Swapping residues in a minibinder against a Sphingomonas winged helix protein

The target is a winged helix DNA-binding protein from Sphingomonas.

Target sequence: MRHEPATHEELGCAIREIEALLDRLRAKEAQQPAPAPGLLERAELMYQERRARDRMFGTDLFGEAAWDMLLDLYIHHGRNTLVPVSSACIGAAVPPSTALRCLGKLEASGLVMRRADVDDRRRSLVTLSDKGRRMMELYLASSWVG

Starting minibinder: MPRRFRDPEEALEAYRRGDSRLADEAFRAYDDYINSGEFDDEEGEAAQRQMLRLEELILEYERRNR

This is the structural model for those sequences.
């Protein structure tokens, strides 16, 4: 409201800026042997704060299951933990059918992927795509987040 | 013999009509069974297969109807 609302597709210039920032972060990553552990801690704190908010005020007032799922998947990625679809749905903190709808939207947007579990072919695993991981890292590294 | 595990296609059909109750009941029934530790070997395997099928049916529906 205070500024122009941005359309999803009109931000092509913003996408190019994000890609340039990603290239700079990749250059820093090549100089360092490990991922940025501070981003994992930041994601964990954000996720925990949202769960604390839900406990205090109740879950029906807030609805960002997709964001909670992205945070949860990023945390599991940082811990090198495999995530079955059922576990990703639990991380979204909503009823299972709502979580599955969210997962489908994230997959259609190219932010997450599903793949077969090589150790248990009966189930699918969920992971951030390369795009989803890079966007989460850029968001978490930015001074936009408090 | 009670209907312990909902038929995945029946739950999907209700879901398509905007009624997620059957699907959520099926997911909860599976979760309760697994966490109970009362696994009967063959019944537990069948329940898991039905739950995984329902997962895939809903995800495929959402992918197509985006």
């Amino acid at each position: 409201m205070r500024h122009e609302p941005a359309t999803h597709e009109e931000l092509g210039c913003a996408i190019r800026e994000i890609e340039a920032l990603l290239d700079r972060l990749r250059a820093k990553e090549a100089q360092q042997p490990a991922p940025a552990p501070g981003l994992l801690e930041r994601a964990e704190l954000m996720y925990q704060e949202r769960r604390a908010r839900d406990r205090m005020f109740g879950t029906d007032l807030f609805g960002e299951a997709a964001w909670d799922m992205l945070l949860d998947l990023y945390i599991h990625h940082g811990r090198n933990t495999l995530v079955p679809v059922s576990s990703a749905c639990i991380g979204a903190a909503v009823p299972p059918s709502t979580a599955l709808r969210c997962l489908g939207k994230l997959e259609a947007s190219g932010l997450v992927m599903r793949r077969a579990d090589v150790d248990d072919r009966r189930r699918s695993l969920v992971t951030l795509s390369d795009k989803g991981r890079r966007m989460m890292e850029l968001y978490l590294a930015s001074s936009w987040v408090g | 013999m009670p209907r312990r595990f909902r038929d995945p296609e029946e739950a999907l059909e209700a879901y398509r009509r905007g009624d997620s109750r059957l699907a959520d009941e099926a997911f909860r029934a599976y979760d309760d069974y697994i966490n109970s530790g009362e696994f009967d070997d063959e019944e537990g395997e069948a329940a898991q297969r039905q739950m995984l099928r329902l997962e895939e049916l809903i995800l495929e529906y959402e992918r197509r109807n985006r």

All structures and outcomes here are computed predictions, and none has been tested by experiment.

The first design makes the swap Q50Y in the binder's third helix, where Q50 has no lasting contact with the target. This is predicted to weaken binding, and the complex no longer settles into a reliable arrangement. Since the glutamine has no partner to lose, the contacts do not explain the result. The starting binder remains the parent sequence.

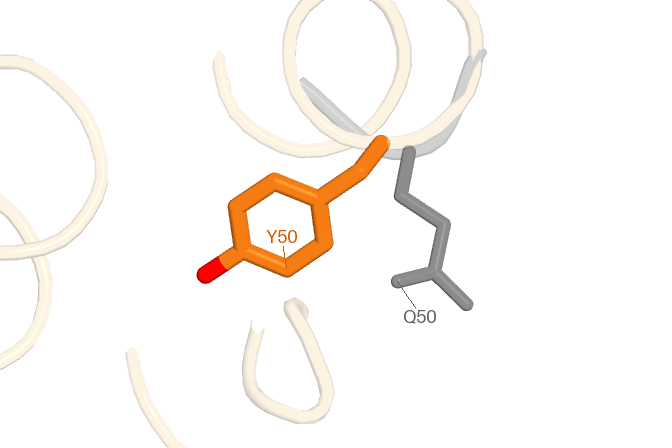
The Q50Y site, with no target residue near enough to draw; close-ups show the old side chain in gray, the new one in orange and target residues in blue. Each close-up shows one of several predicted models, with close polar atoms joined by dashes; the text follows the consensus of the predictions, so the two can differ.

Next comes M51Q/L52N, which replaces two hydrophobic residues of the third helix with polar amides. Neither M51 nor L52 touches the target consistently. Predicted binding is greatly improved, and this becomes the parent sequence. N52 forms a hydrogen bond to the backbone of target R122, while Q51 just grazes target S86. Elsewhere, binder E45 now rests against R122, and binder R66 hydrogen bonds to the backbone of target G104. An amide can pair with exposed loop backbone in a way leucine cannot, which may help, but the swaps arrive together and neither can take the credit alone.

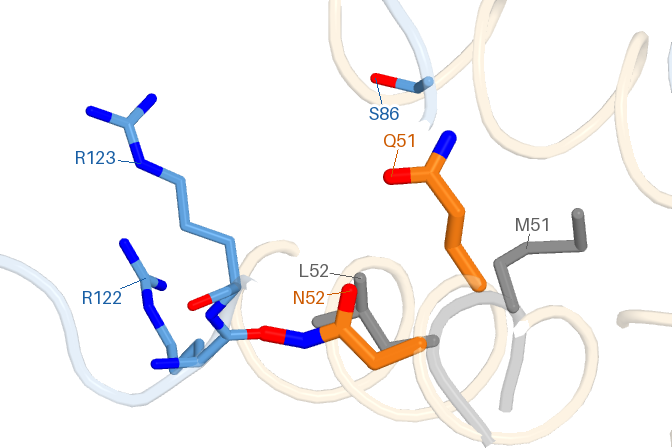
M51Q/L52N, shown with target S86, R122 and R123.

E56H changes a third-helix glutamate that, in the new parent sequence, forms a salt bridge with R114 on a target strand. Predicted affinity falls, so E56 stays. The histidine finds no stable partner, and binder E55 also loses its contact with target L100. Histidine is shorter than glutamate and mostly uncharged at neutral pH, so the likely cost is the lost charge pairing with the arginine.

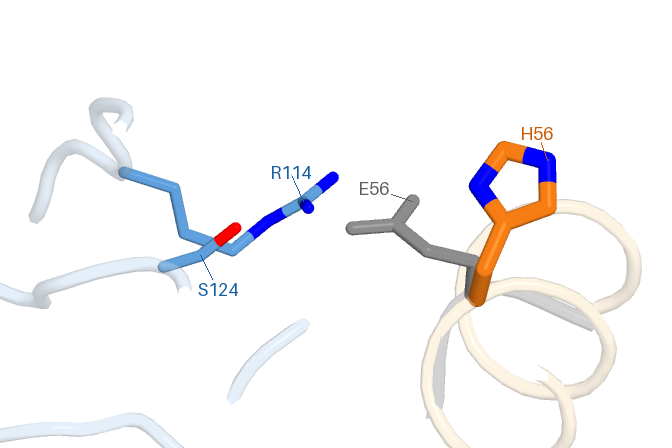
E56H, shown with target R114 and S124.

In the second helix, F27W enlarges an aromatic residue that lies against target P96 and L100. The design is predicted to bind more tightly and takes over as the parent sequence. W27 keeps P96 and trades L100 for S86 and I90. Binder R28 also gains contact with P96, and binder E55 with S86. The larger indole ring probably covers more of this largely nonpolar patch, spanning the two target helices that carry I90 and P96.

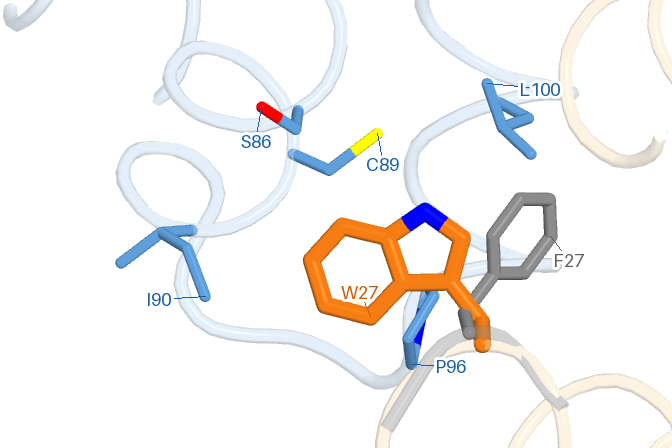
F27W, shown with target S86, C89, I90, P96 and L100.

G44F puts a large ring in place of a third-helix glycine that makes no regular contact with the target. Predicted binding is essentially unchanged, and the swap is not kept. F44 does not engage the target either, and binder N52 loses a contact it had with target R123. Extra hydrophobic bulk seems to offer little when it has no surface to lie against.

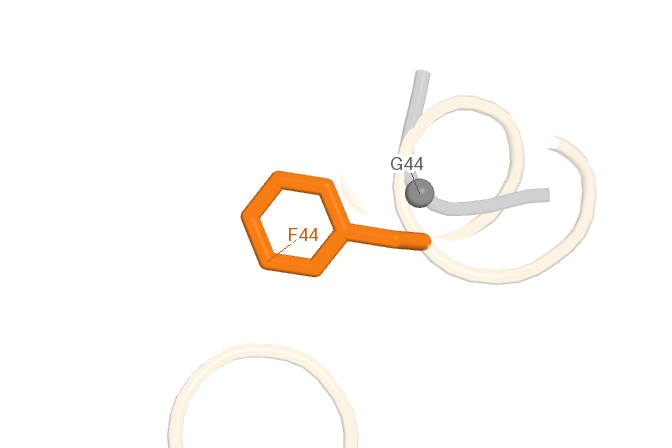
The G44F site, with no target residue close enough to appear.

Y15Q/E45M alters both ends of the interface. Y15, in the first helix, leans on target S97, and E45, in the third, leans on target R122. The pair is predicted to be severely damaging and is dropped. No dependable binding arrangement emerges, so there are no new contacts to read. Losing the broad tyrosine ring could be responsible, as could removing a negative charge beside an arginine, and this design cannot separate the two.

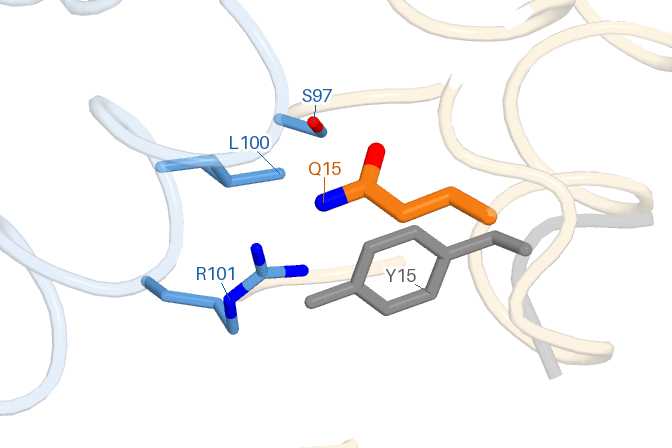
Y15Q, shown with target S97, L100 and R101.

L22E introduces a charge in the second helix, at a leucine with no sustained target contact. The swap is predicted to be tolerated, with no real gain, so the parent sequence stands. The glutamate also stays clear of the target, which probably explains why such a large change in chemistry matters so little.

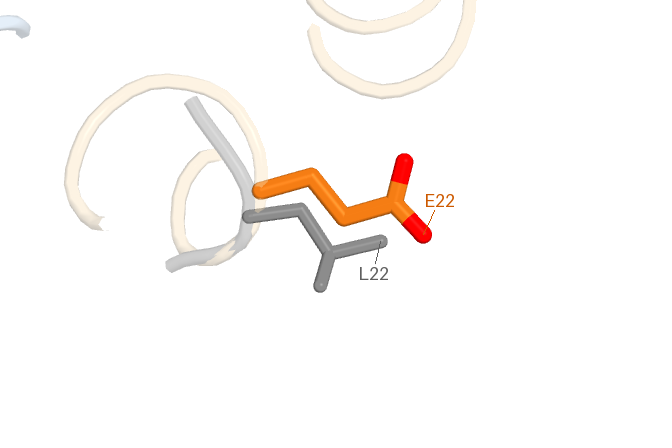
The L22E site, where no target residue is within drawing range.

R28H/E55F changes R28, which touches target P96 from the second helix, and E55, which sits against target V85, S86 and L100 from the third. Predicted affinity falls sharply, and neither swap is carried forward. The binder has no trustworthy placement on the target. Phenylalanine might look a natural partner for valine and leucine, but a rigid ring may not fit where the flexible glutamate does. The shorter side chain at 28 could also be at fault.

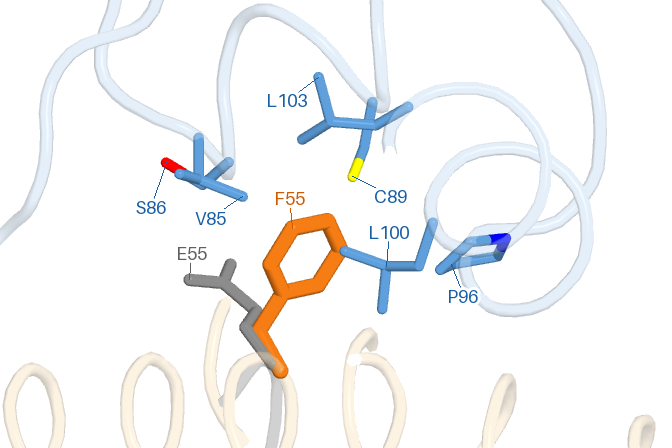
E55F, with the variant laid onto the earlier design's pose, among target V85, S86, C89, P96, L100 and L103.

R6P/E62D combines a swap at a binder loop residue that has no lasting target contact with a shortening of E62, which meets target R101 from the third helix. Predicted binding stays about level, and the parent sequence is retained. P6 remains out of contact, and D62 only brushes R101. Aspartate keeps the negative charge with one less methylene group, which may be enough beside this arginine.

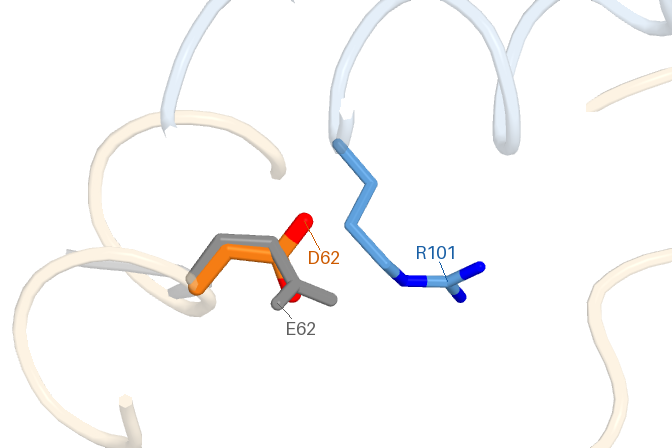
E62D from R6P/E62D, shown with target R101.

A29Q/E62D pairs the same shortening next to target R101 with a swap at A29, a second-helix residue that does not engage the target. This is predicted to leave binding much as it is, and it is not adopted. Q29 picks up no partner, and D62 again makes only glancing contact with R101. Close contact there appears to be dispensable.

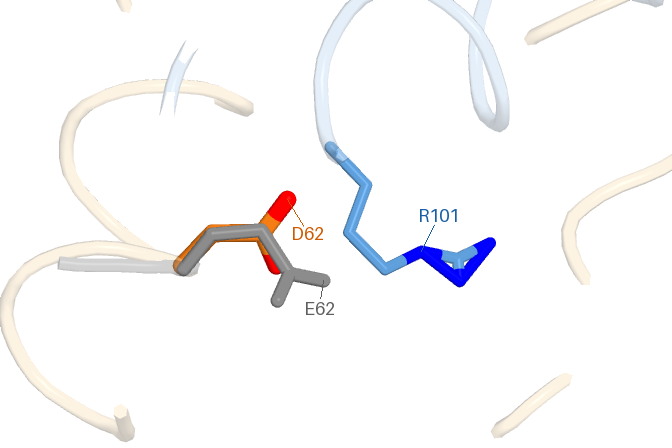
E62D from A29Q/E62D, beside target R101.

In A14G/E62D, the glutamate that touches target R101 is shortened alongside a swap at A14, a first-helix residue with no consistent target contact. Predicted affinity hardly moves, so the parent sequence holds. G14 stays off the target and D62 skims R101. Glycine usually destabilizes helices, but no such cost is evident in this prediction.

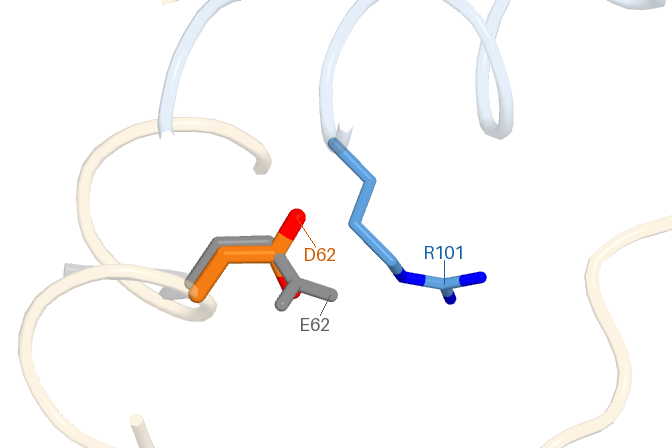
E62D from A14G/E62D, next to target R101.

A14G/A29Q combines the two alanine swaps and leaves E62 alone. Neither alanine has a regular partner on the target. The combination is predicted to be tolerated without being advantageous, and it is set aside. Both new residues remain out of contact. This makes it less likely that either swap is masking an effect of E62D in the preceding designs.

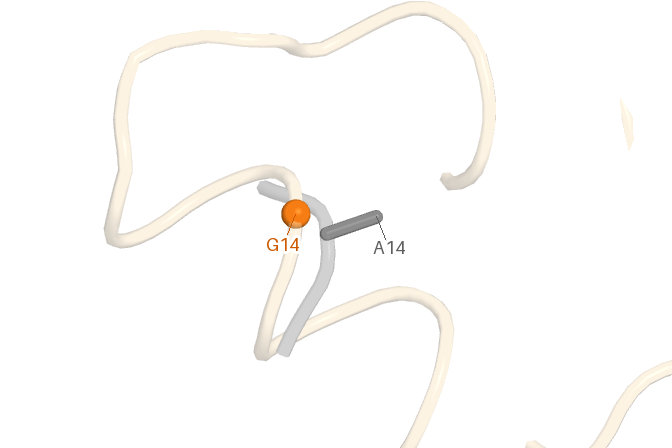
The A14G site, with no target residue near enough to show.

Q51I returns a hydrophobic residue to position 51, where the glutamine lightly touches target S86. The design is predicted to bind much more weakly, so Q51 stays. I51 has no persistent contact with the target. The loss of so light a touch hardly explains a drop this large. Isoleucine branches close to the backbone and may sit poorly in this helix, or the site may prefer a polar group, which would also fit the earlier gain when methionine is replaced.

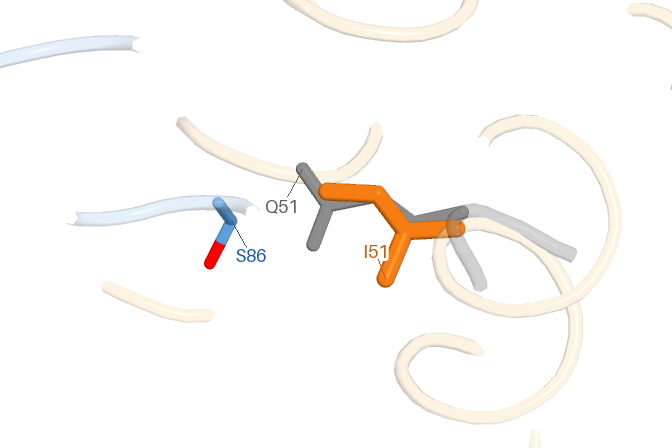
Q51I, shown with target S86.

D24M/E62D again shortens the glutamate at target R101 and also replaces D24 in the second helix. That aspartate lies against target P96 and hydrogen bonds to both the side chain and the backbone of target S97. Predicted binding is greatly reduced, no reliable complex is obtained, and the design is discarded. Because E62D is predicted to be tolerated in its other pairings, D24M is the probable cause. P96 and S97 begin a target helix, where exposed backbone NH groups suit a carboxylate, and methionine cannot reproduce those hydrogen bonds.

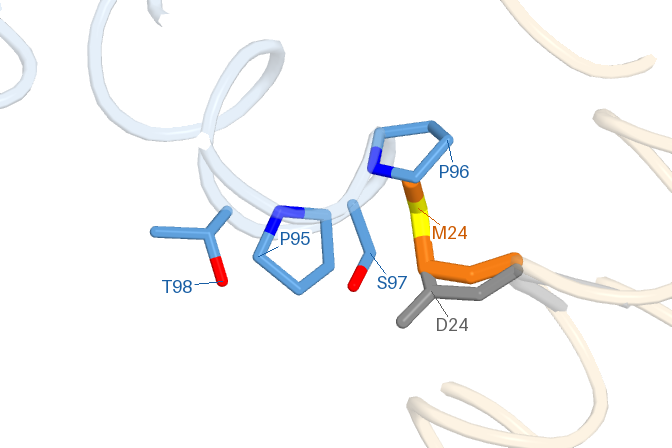
D24M, with the variant laid onto the earlier design's pose, near target P95, P96, S97 and T98.

N52W replaces the asparagine that hydrogen bonds to the backbone of target R122 and touches R123. Predicted binding is about the same, and N52 is retained. W52 spreads across target D120, R122 and R123 without the hydrogen bond. Binder E45 loses its contact with R122, and binder R49 ends up near that arginine, bringing positive charges together. The broad ring may make up for these losses, so the hydrogen bond does not seem to be the only way to hold this loop.

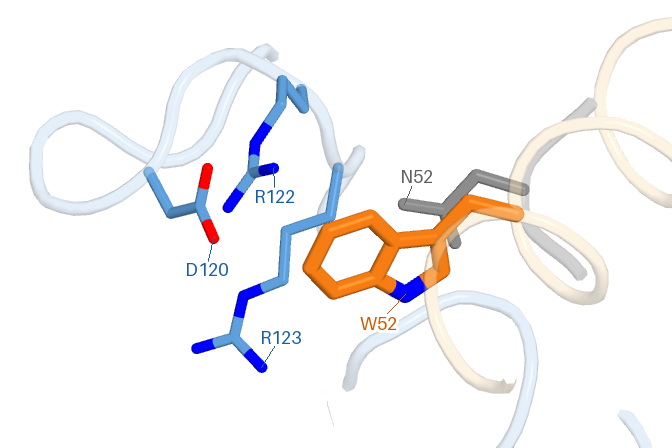
N52W, shown with target D120, R122 and R123.

D31T/E45W removes two acidic residues: D31 in the second helix, which grazes target I90, and E45, which rests on target R122. The pair is predicted to weaken binding and is not kept. T31 has no stable contact, while W45 still lies against R122. Losing negative charge near an arginine-rich surface is a plausible reason, though neither swap is tested alone.

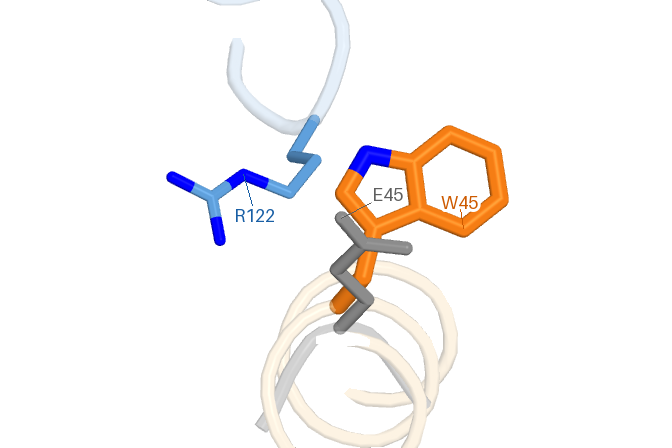
E45W, shown with target R122.

The best design overall carries F27W/M51Q/L52N. It is predicted to bind far more tightly than the starting binder, and its interface is modelled with confidence.

Final sequence: MPRRFRDPEEALEAYRRGDSRLADEAWRAYDDYINSGEFDDEEGEAAQRQQNRLEELILEYERRNR

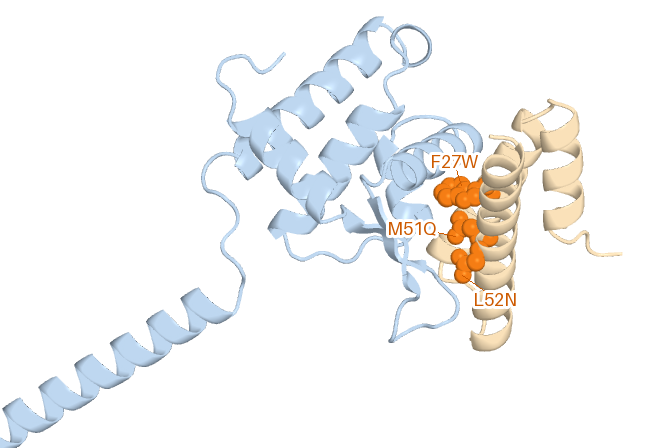
The whole final complex, with the target in pale blue, the binder in pale orange and the side chains that differ from the start as orange spheres.

For this target, the predictions favor a large aromatic at binder position 27, preferably tryptophan, over target S86, I90 and P96. They also favor aspartate at 24 to hydrogen bond with target S97, glutamate at 56 for target R114, and glutamine at 51. Target loop residues R122 and R123 accept either asparagine or tryptophan at 52, and target R101 accepts either acidic residue at 62.

Binder Y15, R28, E45 and E55 are best left in place, although the evidence for each comes from paired swaps. Binder I58 and L59 supply hydrophobic contact around target L100, and R66 touches target A108, but these are never varied. The changes to avoid are removing the carboxylates at 24 and 56, placing isoleucine at 51 and placing tyrosine at 50. The swaps tried away from the interface, at 6, 14, 22, 29 and 44, bring no predicted gain.